A lone phenylalanine is the only aromatic residue in this site on a bacterial four helix bundle protein, a surface otherwise rich in glutamates, serines and other polar side chains. The binder is an antibody Fv. All the structures here are computational predictions, and every outcome is calculated from the modelled interface rather than measured.

Target sequence: MNDELKTNQHSALSTQSSAKPQVSAELKITDRSFSFSVRVVKLCQFLENKDRVSKTLANQLLRSGTSIGANIEEAQAGQSKADFIAKMSIARKEARETHYWLRLLKESEIVSEAQLSEVINEADEIIRILTAIVKTSQTRNSNAR

Starting Fv: VH: EVQLVQSGAEVKKPGASVKVSCKASGYTFTNRIIYWVRQAPGQGLEWIGEIETDGEYSNFNEKFKSRATLTVDTSTSTAYLELSSLRSEDTAVYYCARGLRLGYWGQGTLVTVSS VL: DIQMTQSPSSLSASVGDRVTITCKASQNIGDSLAWFQQKPGKAPKGLIRSASTLFSGVPSRFSGSGSGTDFTLTISSLQPEDFATYYCQQAFSYPLTFGQGTKVEIK

Numbering runs sequentially along each chain, without an antibody scheme. Binder residues carry VH or VL, and unprefixed residues belong to the target. At the start, CDR-H2 meets F46 and K50, CDR-H3 reaches E109 and E113, and CDR-L3 follows the stretch from S112 to N121. Each round modifies the best design so far, called the baseline.

## Round 1: VH Y35Q

The CDR-H1 replacement VH Y35Q is predicted to be very harmful. The tyrosine only grazes S112, yet with glutamine the Fv cannot be placed reliably on the target. So small a contact does not explain the result, though the ring may support the neighbouring binding loops. VH Y35 stays.

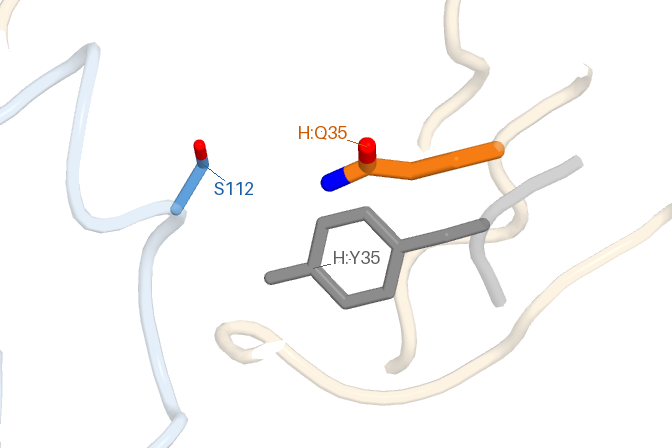
VH Y35Q beside target S112, with the old side chain in gray, the new one in orange and the target in blue. These views use one predicted model apiece and draw its polar contacts as dashes; only those that persist from model to model count as bonds in the text.

## Round 2: VH S58G and VL G30N

Together, VH S58G and VL G30N outperform the baseline in silico. VH position 58, in CDR-H2, makes no consistent target contact as either residue. In CDR-L1, the new asparagine hydrogen bonds to N121, where glycine had no side chain to offer.

Elsewhere, VH R32 gains contacts with K50 and the I110 backbone, and VH I33 settles against E109, while VL F92 loses E118. Pairing two amides is a plausible source of the gain, but neither replacement is tested alone. Both carry forward.

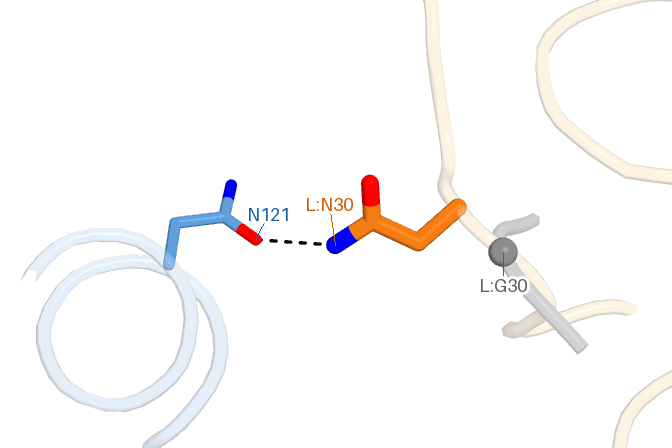
VL G30N shown with target N121.

## Round 3: VL Y94V

VL Y94V, in CDR-L3, is predicted to weaken binding substantially. Tyrosine hydrogen bonds to S112 and rests against A114 and Q115, whereas valine just brushes A114. The Fv shifts, and VH N31, VH I33 and VH Y35 lose their packing against E109. A short, branched side chain probably cannot cover the surface that the ring spans, and the baseline keeps its tyrosine.

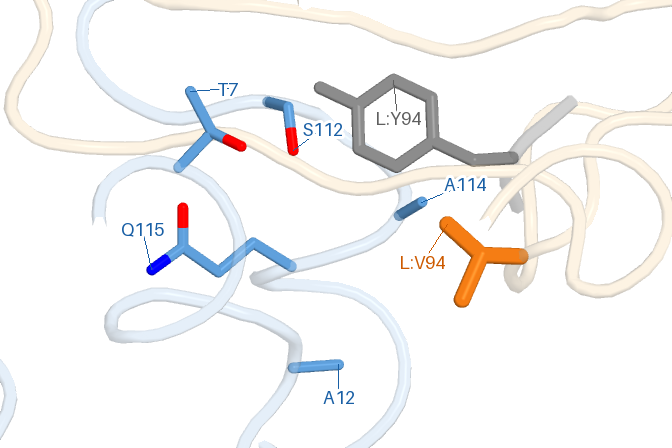
VL Y94V with target S112, A114 and Q115, along with T7 and A12.

## Round 4: VH R101Y and VL D31W

Combining VH R101Y with VL D31W is predicted to be strongly deleterious. In CDR-H3, the arginine forms salt bridges with E107 and E113 and hydrogen bonds to the K106 backbone. The CDR-L1 aspartate pairs with K106, although it also lies near the like-charged E113.

With both aromatics in place, no dependable binding arrangement emerges. Added bulk, lost charge pairing or both could be responsible. Neither replacement is kept.

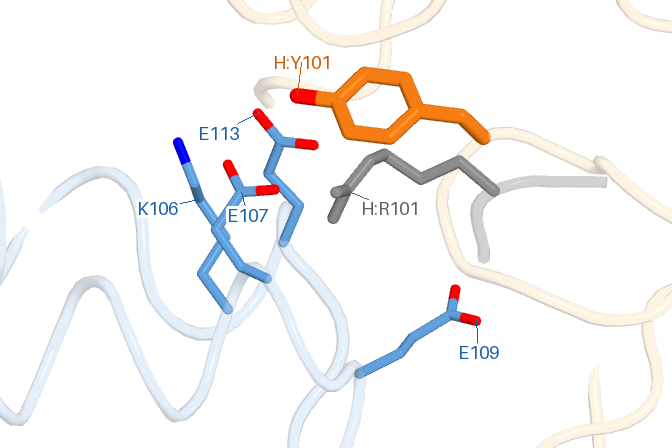
VH R101Y laid onto the baseline pose, near target K106, E107, E109 and E113.

## Round 5: VH R32Y and VH E50D

The variant carrying VH R32Y and VH E50D underperforms badly in silico. VH R32, in CDR-H1, forms a salt bridge with D51, lies against K50 and I110, and hydrogen bonds to the backbone of the E109 to I110 loop. VH E50, in CDR-H2, makes only glancing contact with S112.

The variant's position on the target is too uncertain to read new contacts. The arginine has more to lose, but this round cannot separate the two replacements, and both are dropped.

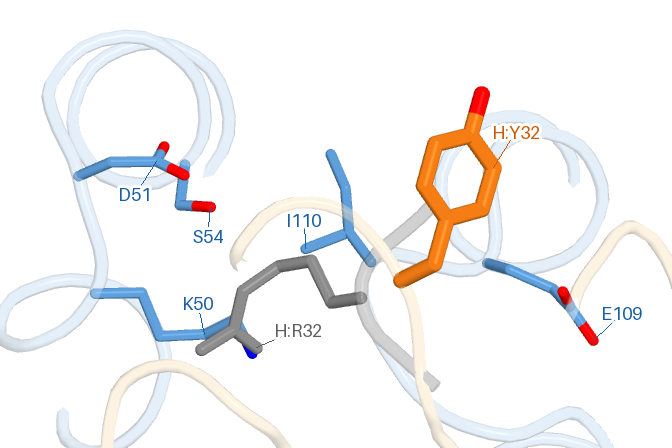
VH R32Y among target K50, D51, S54, E109 and I110.

## Round 6: VH E52Y

On its own, VH E52Y is predicted to strengthen binding. This CDR-H2 position gives up a salt bridge with K50. In return, the tyrosine packs against F46 and V111 and hydrogen bonds to Q115 and the S112 backbone. VH E50 also gains a hydrogen bond to S112, while CDR-H1 loses some contact with E109 and I110.

Tyrosine seems to suit this spot because its ring covers hydrophobic surface while its hydroxyl reaches the polar rim. That can be worth more than an exposed salt bridge, which competes with water. VH Y52 joins the baseline.

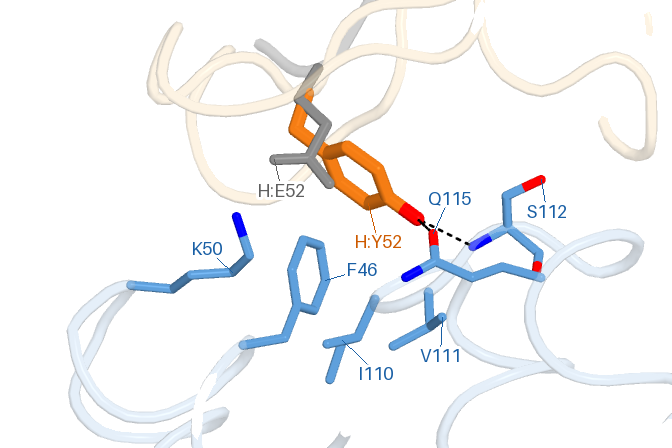
VH E52Y with target F46, K50, V111, S112 and Q115.

## Round 7: VH R101H and VL Y94F

VH R101H plus VL Y94F is predicted to be neutral. Histidine trades the arginine's salt bridges for a hydrogen bond and packing with E113, and the like-charge approach to K106 disappears. Phenylalanine loses the hydrogen bond to S112 but still covers A114 and Q115. Meanwhile, VH N59 picks up Q115 and VH L100 picks up E107.

Set beside the valine result, this suggests that the ring matters more than the hydroxyl at VL position 94, although the replacements could offset each other. The baseline is unchanged.

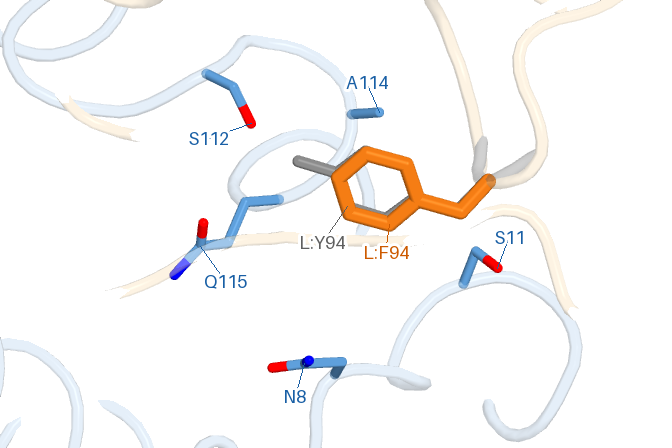
VL Y94F near target S112, A114 and Q115, with the old binder laid onto the new pose.

## Round 8: VH D54N, VH R101G and VL N30Q

Making VH D54N, VH R101G and VL N30Q at once is predicted to be harmless, with no clear gain. VH position 54 exchanges its K50 salt bridge for a hydrogen bond to D51. VL Q30 keeps the bond to N121 and adds packing there, while VH G101 has no stable target contact.

The Fv moves, bringing VH R32 against E109 and VH L100 against E107, and taking VL D31 away from E113. The arginine's salt bridges therefore look dispensable in this combination, perhaps because other contacts compensate. None of the three is adopted.

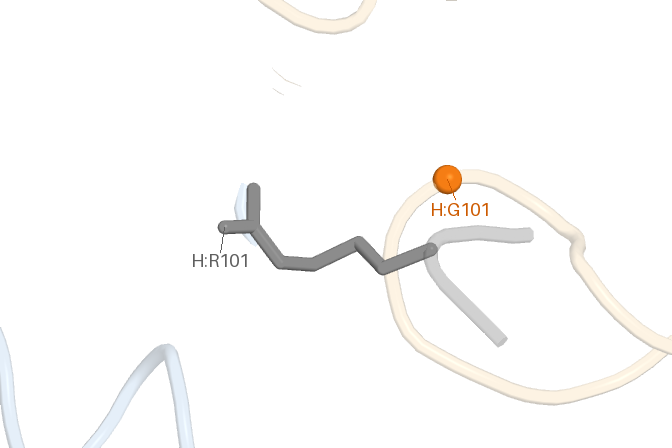
VH R101G with the old binder laid onto the new pose and no target residue close enough to draw.

## Round 9: VL S32Y, VL A91S and VL F92Y

The set VL S32Y, VL A91S and VL F92Y is predicted to be beneficial. In CDR-L1, a serine hydrogen bond to E113 gives way to a tyrosine lying across K106, E113 and S117. In CDR-L3, VL S91 supplies its own hydrogen bond to E113 while preserving the alanine's packing and backbone bond to A114. VL Y92 meets S117 much as phenylalanine did.

The pose adjusts, and VL D31 no longer sits close to E113. Broader packing with a polar partner retained for that glutamate may explain the gain, but credit belongs to the group. All three enter the baseline.

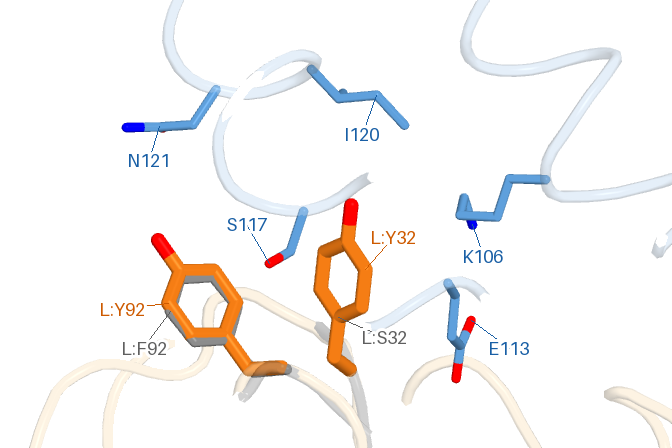
VL F92Y and VL S32Y near target K106, E113, S117, I120 and N121, with the old binder laid onto the new pose.

## Round 10: VH E50D

Tried alone, VH E50D performs about as well as the baseline in silico. The shorter acid loses the hydrogen bond to S112 and the Fv shifts, so that bond appears to be optional. This points toward VH R32Y as the problem in round 5, although the baseline has since changed. Glutamate is retained.

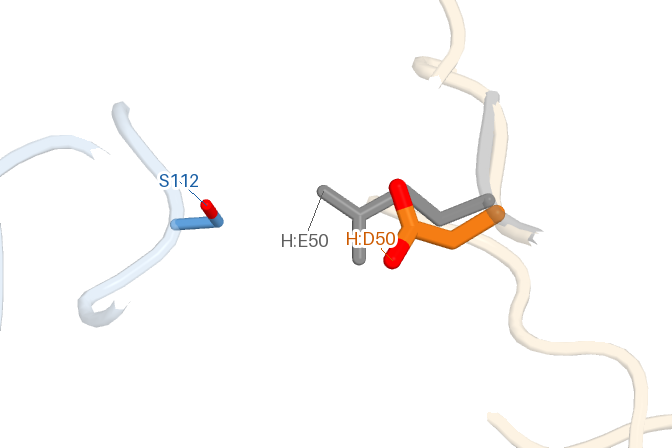
VH E50D next to target S112.

## Round 11: VH E56D, VL S91P and VL Y94R

VH E56D, VL S91P and VL Y94R are jointly predicted to be highly harmful. Neither acid at VH position 56 engages the target consistently. Proline keeps the packing on E113 and the backbone bond to A114, but lacks a hydroxyl to bond with E113. Arginine retains contact with S112 and A114 and reaches E4 for a salt bridge, yet lets go of Q115.

The Fv repositions, and VH E50 loses its bond to S112. Removing the ring fits the earlier results at VL position 94, though proline could also strain CDR-L3. The baseline stands.

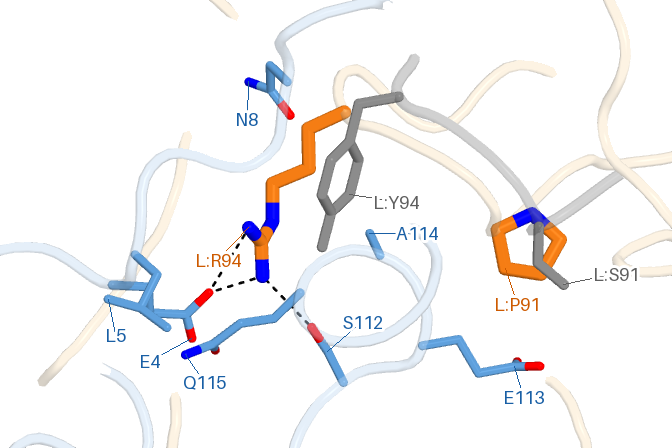
VL Y94R and VL S91P with target E4, S112, E113, A114 and Q115.

## Round 12: VH R32K and VL Y32R

Pairing VH R32K with VL Y32R is predicted to weaken binding sharply. VH R32 has no persistent target contact in this baseline, and neither does the lysine. VL R32 gains a salt bridge with E113, but loses S117 and puts positive charge beside K106.

As the pose changes, VH N31 loses its bond to D51 and VH Y52 stops packing against Q115. A neutral ring may suit adjacent opposite charges better than arginine does, though an indirect effect of the lysine remains possible. Both replacements are discarded.

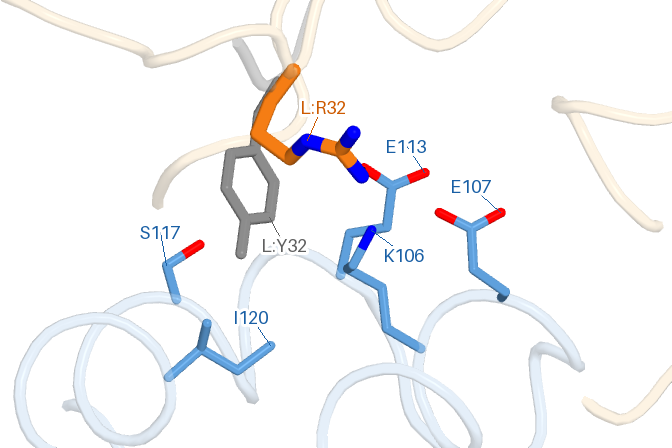
VL Y32R among target K106, E107, E113, S117 and I120.

## Round 13: VH G55T and VL S93Y

VH G55T with VL S93Y is predicted to be helpful. In CDR-H2, threonine rests against N49, where glycine made no lasting contact. In CDR-L3, a serine that skimmed A114 becomes a tyrosine lying against E118.

The Fv shifts, adding packing between VH D54 and K50 while VH N31 releases D51. Both replacements appear to extend coverage at the edges of the site, with their separate shares unknown. Both are kept.

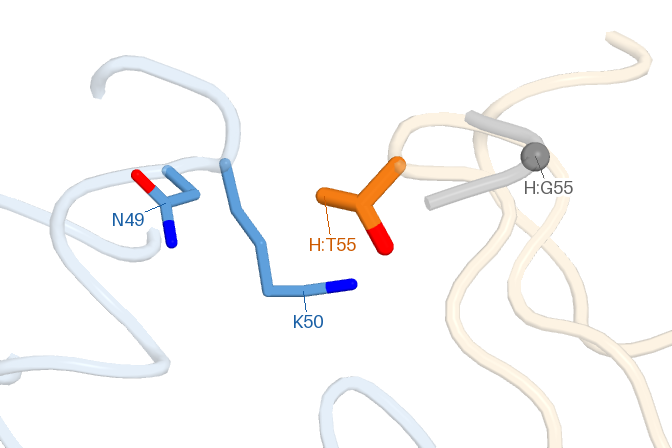
VH G55T near target N49 and K50, with the old binder laid onto the new pose.

## Round 14: VH E50T and VL N30S

With VH E50T and VL N30S, the design underperforms by a wide margin in silico. The original side chains hydrogen bond to S112 and N121 respectively, and the variant yields no trustworthy complex.

Those bonds do not readily explain so large a drop, since VH E50D loses the first harmlessly and the starting Fv docks with VL G30. Branched, uncharged threonine might disturb the packing beneath CDR-H2, but it is not tested alone. Neither replacement carries forward.

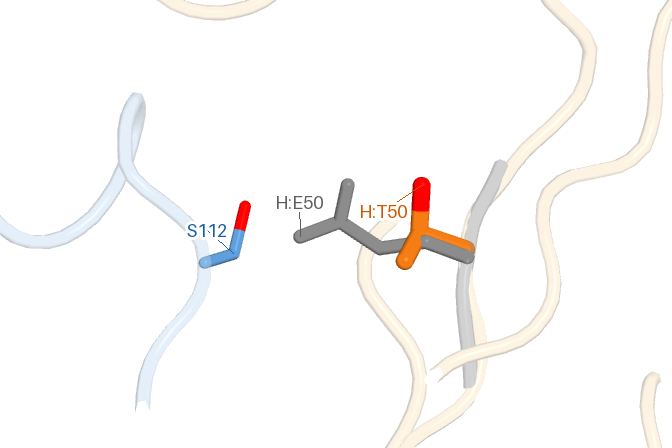
VH E50T laid onto the baseline pose beside target S112.

## What the predictions favor

The best design is the one from round 13, which far outperforms the starting Fv in silico. It carries VH E52Y, VH G55T and VH S58G, together with VL G30N, VL S32Y, VL A91S, VL F92Y and VL S93Y.

Final Fv: VH: EVQLVQSGAEVKKPGASVKVSCKASGYTFTNRIIYWVRQAPGQGLEWIGEIYTDTEYGNFNEKFKSRATLTVDTSTSTAYLELSSLRSEDTAVYYCARGLRLGYWGQGTLVTVSS VL: DIQMTQSPSSLSASVGDRVTITCKASQNINDYLAWFQQKPGKAPKGLIRSASTLFSGVPSRFSGSGSGTDFTLTISSLQPEDFATYYCQQSYYYPLTFGQGTKVEIK

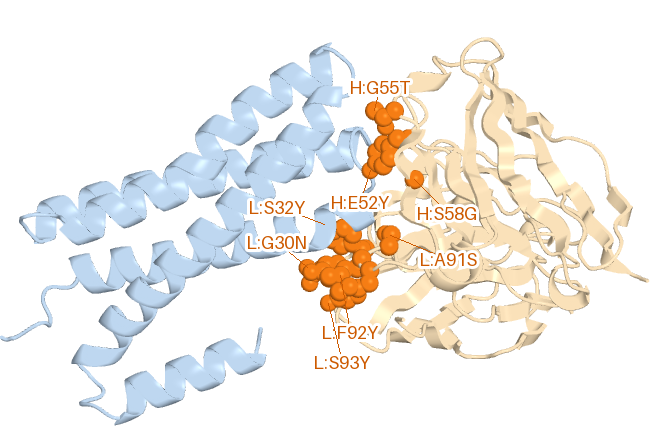
The whole final complex, with the target in pale blue, the binder in pale orange and side chains that differ from the start as orange spheres.

Although the site is acidic, the predictions favor well-placed aromatic rings supported by hydrogen bonds. The clearest cases are tyrosine at VH 52, against F46 and V111, and an aromatic at VL 94, over A114 and Q115. Grouped replacements also support tyrosines at VL 32, VL 92 and VL 93 along the helical surface, a small hydroxyl at VL 91 for E113, an amide at VL 30 for N121, and threonine at VH 55 beside N49.

Salt bridges persist from VH D54 to K50 and from VH R101 and VL R49 to E107, though both VH positions tolerate uncharged residues in some combinations. The models favor keeping tyrosine at VH 35 and an acid at VH 50, and avoiding loss of the ring at VL 94. With less certainty about the individual cause, they also disfavor arginine at VL 32, proline at VL 91, tyrosine at VH 32, and bulky aromatics placed together at VH 101 and VL 31.